# Mutating a nanobody against a VbhA domain protein

The target, an antitoxin VbhA domain-containing protein from Planctomycetia: MATATTASALNRMLDPPSRSLSVEAARVIVALEIDAALQDRIEELADRCNEGMLTPEERAEYDGYVEGAEILSLLKLKARRLLGGRDVA

The starting nanobody: QVQLQESGGGLVQAGGSLRLSCKASGIAVRNYIMTWYRQAPGKERELVALIRLLGGTNTVDSVKGRFTISRDNVQNTVYLEMNNLKPEDTAVYYCNALDVKTVYEYWGQGTQVTVSS

The site is mostly helical, with hydrophobic target residues such as Ile42, Tyr62, Val66 and Leu72 lying among charged ones such as Glu70 and Arg81. The binder meets it with its CDR loops and part of its framework. Numbering is sequential along each chain, not by an antibody scheme. All structures and binding effects here are computed predictions, not measurements.

Each mutant is built on, and compared with, the best design so far.

## 1. Arg52Lys/Leu53Ile

Is Arg52Lys/Leu53Ile predicted to have less affinity than the starting design?

Result: Yes, it retains less. In CDR2, Lys52 keeps the salt bridge to target Glu70 and adds one to Glu67, but loses arginine's packing against Val66. Ile53 meets target Tyr62 as leucine does. The lost packing may outweigh the extra charge pair, though either mutation could be responsible.

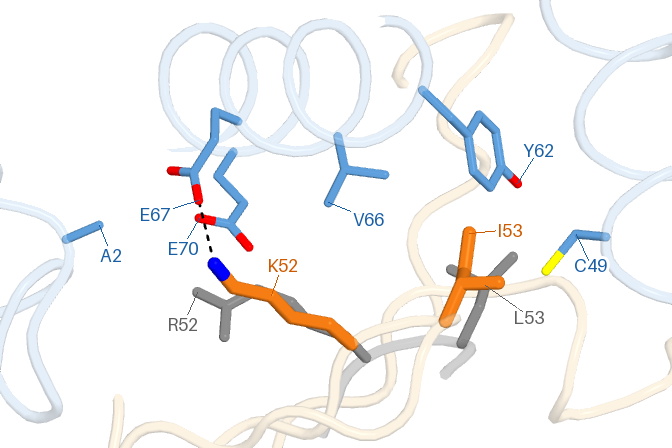
Arg52Lys/Leu53Ile near target Tyr62, Val66, Glu67 and Glu70, with old side chains gray, new ones orange and target residues blue. The close-ups each come from a single predicted structure, whose polar contacts are dashed; the discussion ignores those that don't recur across predictions.

## 2. Asn31Arg/Thr59Gln

Does the model have Asn31Arg/Thr59Gln attaching better than before?

Result: No, about as before. In CDR1, Asn31 only grazes target Asn50, whereas Arg31 forms salt bridges with Glu43 and Asp47. Binder Lys101 also pairs with Glu43, and CDR2 position 59 stays marginal. Exposed charge pairs may earn little because water already satisfies them.

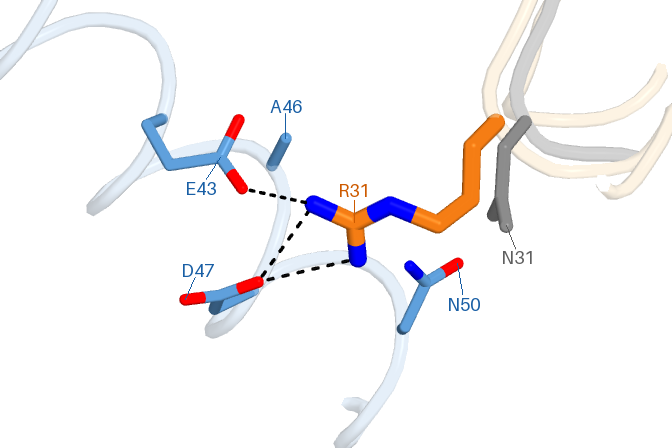
Asn31Arg beside target Glu43, Asp47 and Asn50.

## 3. Ile33Phe

Is Ile33Phe predicted to bind more strongly?

Result: No, it appears to bind far more weakly, and no reliable complex emerges. Ile33 in CDR1 rests against target Val66 and Glu70, where a rigid aromatic ring is probably too bulky.

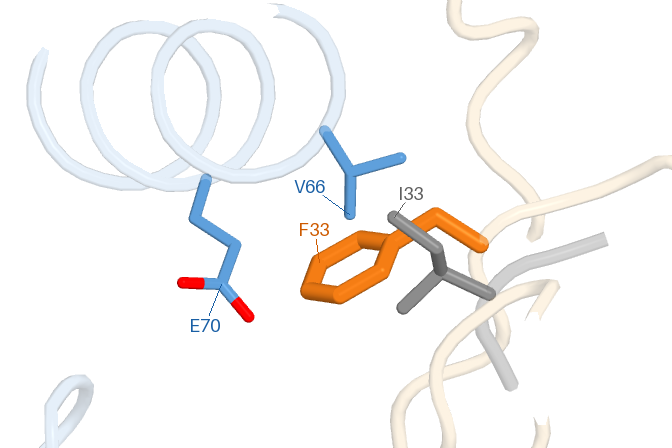
Ile33Phe with target Val66 and Glu70.

## 4. Leu50Ile

What's the verdict on Leu50Ile?

Result: Neutral, with predicted binding essentially unchanged. Both isomers pack against target Glu70 from CDR2, so the position of the branch seems unimportant. Leucine stays.

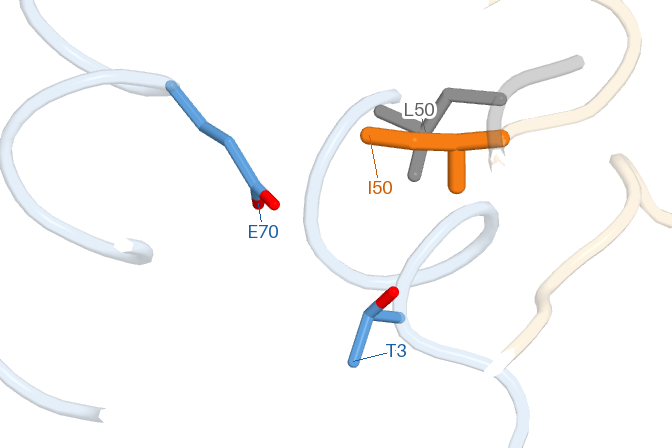
Leu50Ile with target Thr3 and Glu70.

## 5. Asn31Ser/Val103Ala

Is Asn31Ser/Val103Ala expected to lose affinity?

Result: Yes, much of it, and its placement is uncertain. Val103 in CDR3 sits against target Ile34, Leu72 and Lys76, a patch that alanine would fill poorly. That is the likelier cause, since binder Asn31 hardly reaches the target, but the two mutations are not tested separately.

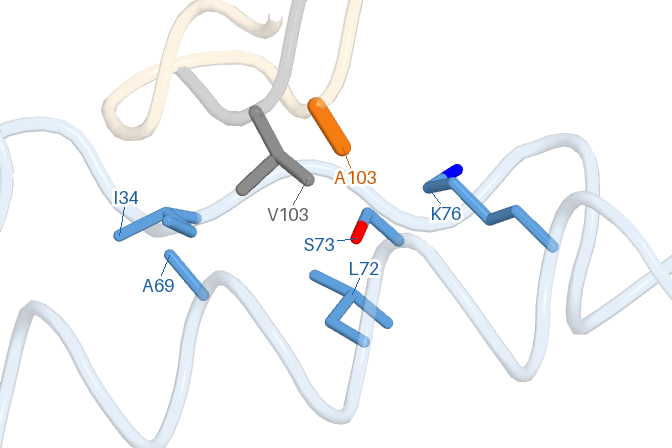
Val103Ala among target Ile34, Leu72 and Lys76.

## 6. Leu98Val/Lys101His

Is the binder expected to attach better after Leu98Val/Lys101His?

Result: No, far less well, with no dependable binding position. In CDR3, Leu98 lies on target Ala69 and Ser73, and Lys101 on Gln39 and Ile42. Valine may be too short to reach, or histidine's ring may fit worse than a flexible chain.

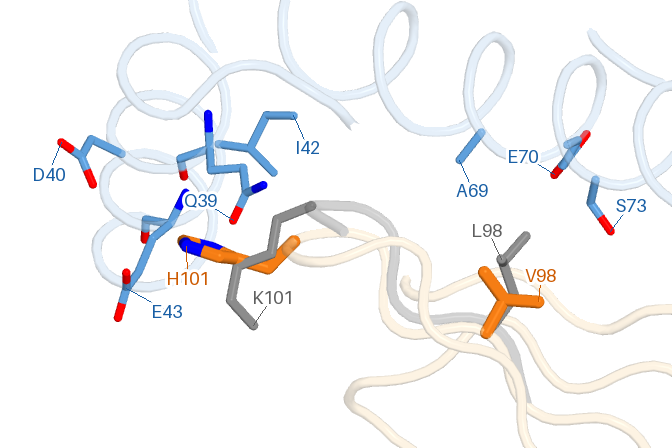
Leu98Val/Lys101His laid onto the earlier pose, near target Gln39, Ile42, Ala69 and Ser73.

## 7. Leu53Arg/Lys101Arg

Does Leu53Arg/Lys101Arg bind more strongly in the prediction?

Result: No, it appears far weaker, and the model cannot place it with confidence. Arg53 puts a charge where leucine packs against target Tyr62, while Arg101 keeps lysine's charge but adds bulk beside target Gln39 and Ile42. Either could spoil the fit.

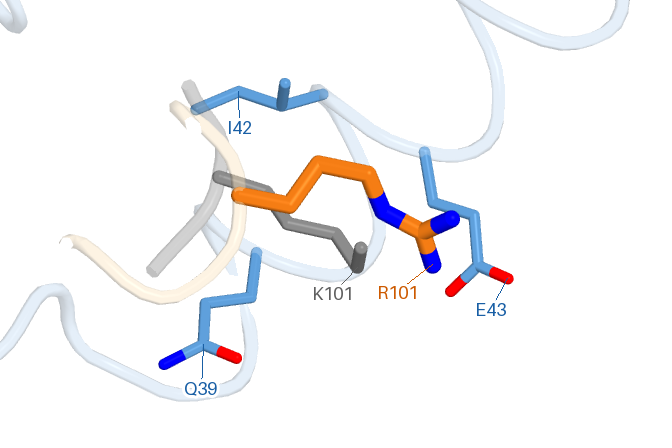
Lys101Arg laid onto the earlier pose, near target Gln39, Ile42 and Glu43.

## 8. Lys101Ser/Val103Ile

How does Lys101Ser/Val103Ile fare?

Result: Favourably, as predicted binding improves. Ile103 keeps valine's contacts with target Ile34, Leu72 and Lys76 and extends to Leu32 and Ala69. Ser101 gives up target Gln39 but still touches Ile42, and binder Arg52 gains packing against Glu70. Filling the hydrophobic patch more fully is a plausible explanation, though the credit belongs to the pair. Both mutations are carried forward.

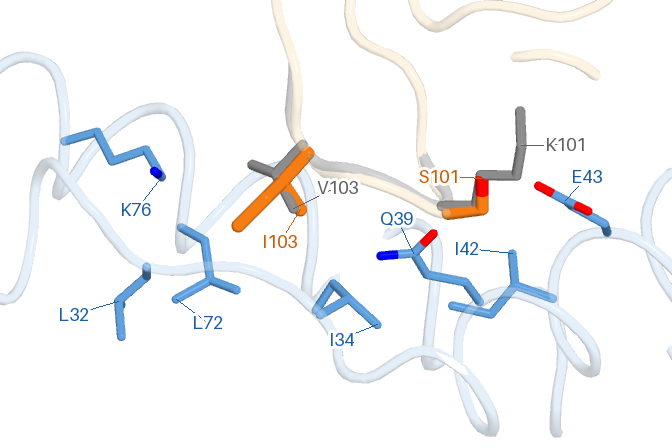
Lys101Ser/Val103Ile among target Leu32, Ile34, Ile42, Leu72 and Lys76.

## 9. Asn58Glu/Ser101Lys

Does Asn58Glu/Ser101Lys retain less predicted affinity than the best design so far?

Result: No, about the same. In CDR2, Asn58 touches target Thr5 and Thr6 and hydrogen-bonds to the Thr6 backbone. Glu58 adds bonds to the Thr6 side chain and Ala7 backbone. The restored Lys101 meets target Glu43 as well as Ile42, while binder Leu50 loses Glu70. Gains and losses may cancel, and neither mutation is kept.

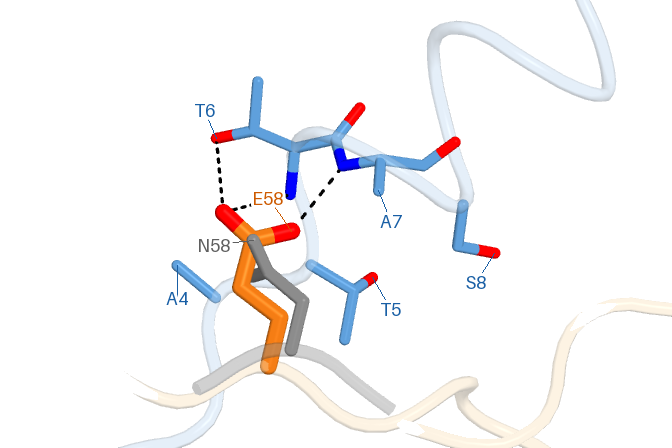
Asn58Glu beside target Thr5, Thr6 and Ala7.

## 10. Ile33Arg/Leu50Tyr

Does Ile33Arg/Leu50Tyr improve attachment in the model?

Result: No, it attaches far less well and has no trustworthy pose. Both original residues pack against target Glu70, and Ile33 also against Val66. Arginine could in principle pair with the glutamate, but two larger side chains probably crowd this spot.

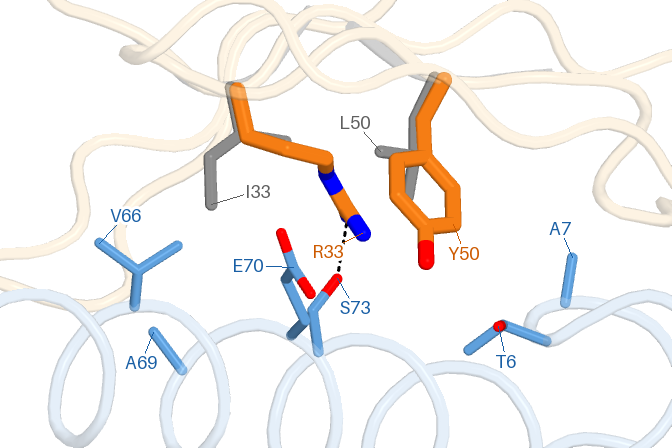
Ile33Arg/Leu50Tyr near target Val66, Ala69 and Glu70.

## 11. Ser101Val

Is stronger binding predicted for Ser101Val?

Result: No, it appears far weaker. The binder adopts a different pose, in which Val101 has no consistent target contact, whereas serine touches Ile42. The contacts do not explain why. Since both serine and lysine are tolerated, a branched, nonpolar residue may disturb the CDR3 loop.

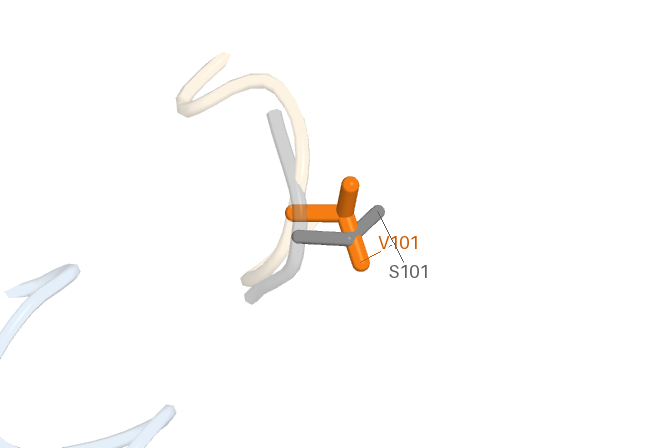
Ser101Val with the old binder laid onto the new pose and no target residue near enough to draw.

## 12. Val100Tyr

What's the verdict on Val100Tyr?

Result: Unfavourable, with far weaker predicted binding and no convincing complex. Val100 in CDR3 nestles among target Ile42, Tyr65, Val66 and Ala69. This hollow probably has no room for a tyrosine ring.

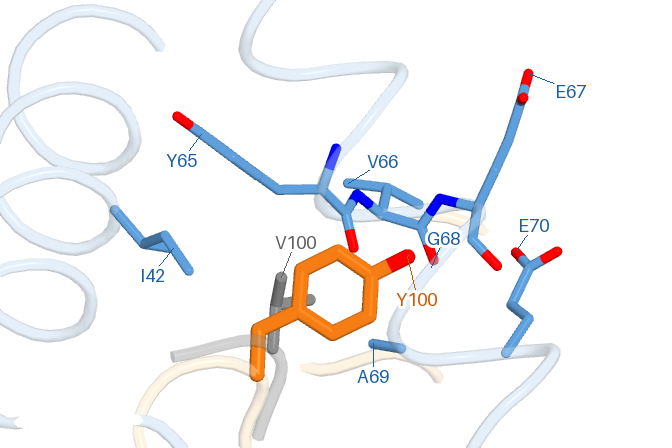
Val100Tyr laid onto the earlier pose, among target Ile42, Tyr65, Val66 and Ala69.

## 13. Leu50Asn/Leu54Arg

Is Leu50Asn/Leu54Arg predicted to hold less affinity?

Result: No, it holds more. In CDR2, binder Asn50 trades leucine's packing on target Glu70 for a hydrogen bond. Arg54 keeps the packing against target Cys49 and Arg59 and adds a salt bridge to Asp63, despite the nearby positive charge of Arg59. Both seem to match the acidic surface better, though their shares are unknown. Both are carried forward.

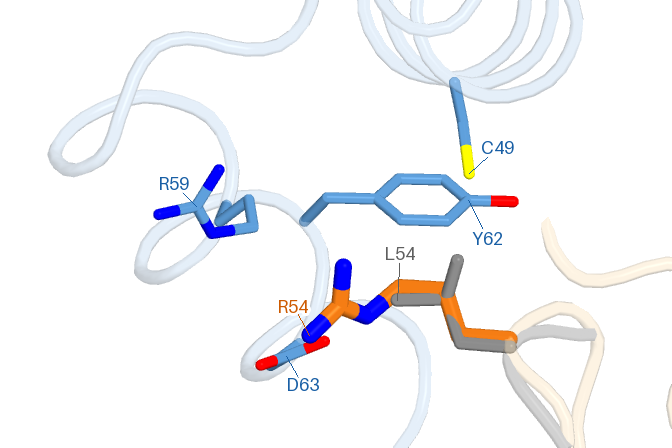
Leu54Arg with target Cys49, Arg59, Tyr62 and Asp63.

## 14. Arg54Asp/Thr102Leu

Should the binder be expected to attach better with Arg54Asp/Thr102Leu?

Result: No, far less well. Asp54 pairs with target Arg59 but loses the Asp63 bridge and arginine's packing. In CDR3, Thr102 only brushes target Ile34 and Gln39, whereas Leu102 takes up Ile42, Tyr65, Val66 and Ala69, the hollow used by binder Val100.

The pose shifts: framework Tyr37 moves from target Leu77 to Leu74, and binder Ile33 loses Glu70. The new contacts apparently fail to compensate for those they displace.

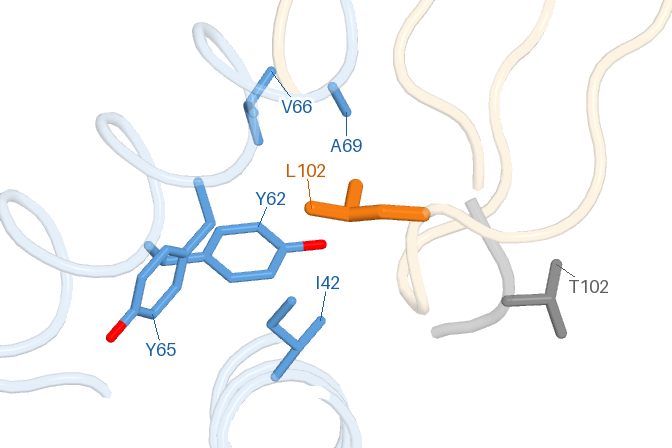
Thr102Leu near target Ile42, Tyr65, Val66 and Ala69, with the old binder laid onto the new pose.

## 15. Asn31Glu

Is Asn31Glu predicted to bind more strongly?

Result: No, it appears comparable. In the best design so far, binder Asn31 hydrogen-bonds to target Asn50, while Glu31 finds no steady partner. That bond seems to matter little, and asparagine stays.

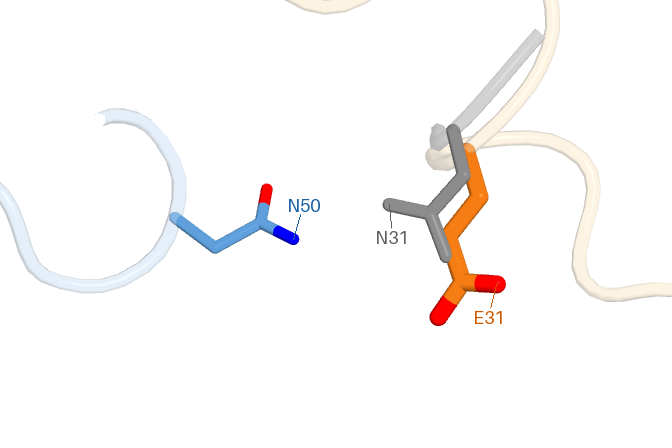
Asn31Glu with target Asn50.

## 16. Ile33Arg/Leu98Thr

What does the prediction make of Ile33Arg/Leu98Thr?

Result: Unfavourable, with much weaker predicted binding in a different pose. Arg33 leaves target Val66 and Glu70 for salt bridges with Glu43 and Asp47. Thr98 loses leucine's contacts with target Ala69 and Ser73 and gains no lasting replacement. The charge pairs seem a poor exchange for central packing.

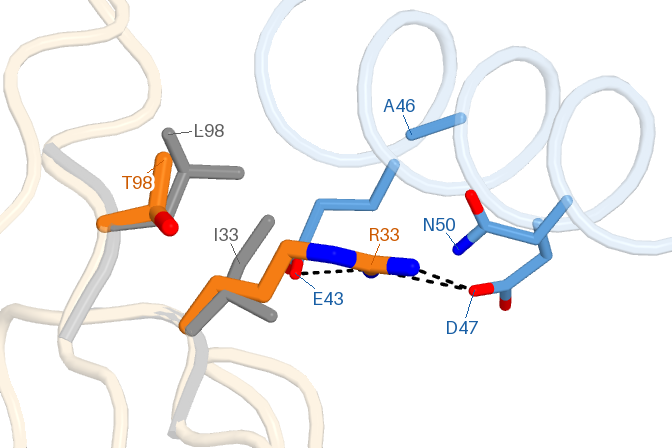
Ile33Arg/Leu98Thr with the old binder laid onto the new pose, near target Glu43, Asp47 and Asn50.

## 17. Leu53Pro

Does Leu53Pro lower the predicted affinity?

Result: No, it holds more. Leu53 by now only skims target Tyr62, whereas Pro53 packs against both Tyr62 and Val66. Neighbouring Arg54 gains packing on target Tyr62 and Asp63, and the backbone of framework Arg45 hydrogen-bonds to target Arg81. Proline's compact ring may seat CDR2 more closely and stiffen it. The mutation is kept.

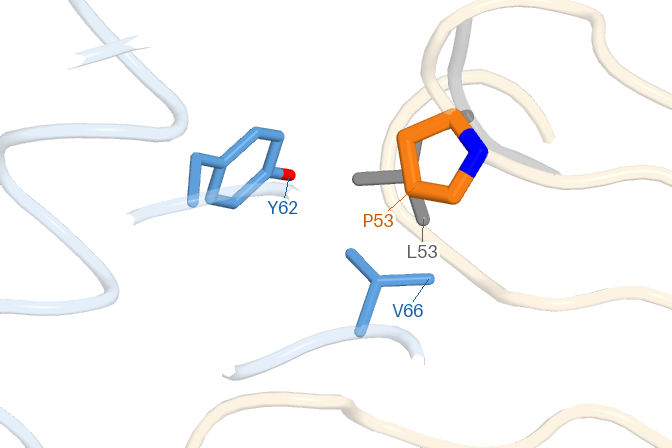
Leu53Pro against target Tyr62 and Val66.

## The best design overall

Mutant 17 is the best design, combining Leu50Asn/Leu53Pro/Leu54Arg/Lys101Ser/Val103Ile. It is predicted to bind far better than the start, with a confidently modelled interface.

Its sequence: QVQLQESGGGLVQAGGSLRLSCKASGIAVRNYIMTWYRQAPGKERELVANIRPRGGTNTVDSVKGRFTISRDNVQNTVYLEMNNLKPEDTAVYYCNALDVSTIYEYWGQGTQVTVSS

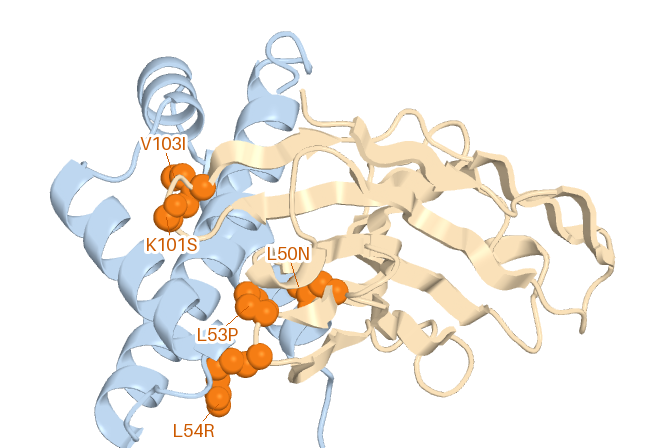
The final complex, with the target pale blue, the binder pale orange and side chains that differ from the start as orange spheres.

## What this target wants from a binder

The predictions favor closely fitted aliphatic side chains at the centre: binder Ile33 on target Val66 and Glu70, Leu98 on Ala69 and Ser73, Val100 among Ile42, Tyr65 and Val66, and Ile103 in the Leu32, Ile34 and Leu72 patch.

In CDR2 they favor proline at 53, against target Tyr62 and Val66, flanked by arginines that both pack and form salt bridges: Arg52 with target Glu70 and Arg54 with Asp63. Binder position 50 accepts leucine, isoleucine or asparagine, although the asparagine's hydrogen bond is not evident in the final model. Position 101 accepts serine or lysine, and position 31 is permissive. Framework Tyr37 on target Leu77 and Glu44 paired with Arg19 and Arg81 persist from start to finish, but are untested by mutation.

The clearest things to avoid are Ile33Phe, Val100Tyr and Ser101Val, each predicted to be very costly alone. Arginine at 33, smaller residues at 98 or 103, and Arg54Asp/Thr102Leu also look unfavourable, though only tested in pairs. Extra salt bridges bring no predicted gain in the mutants that give up packing to make them.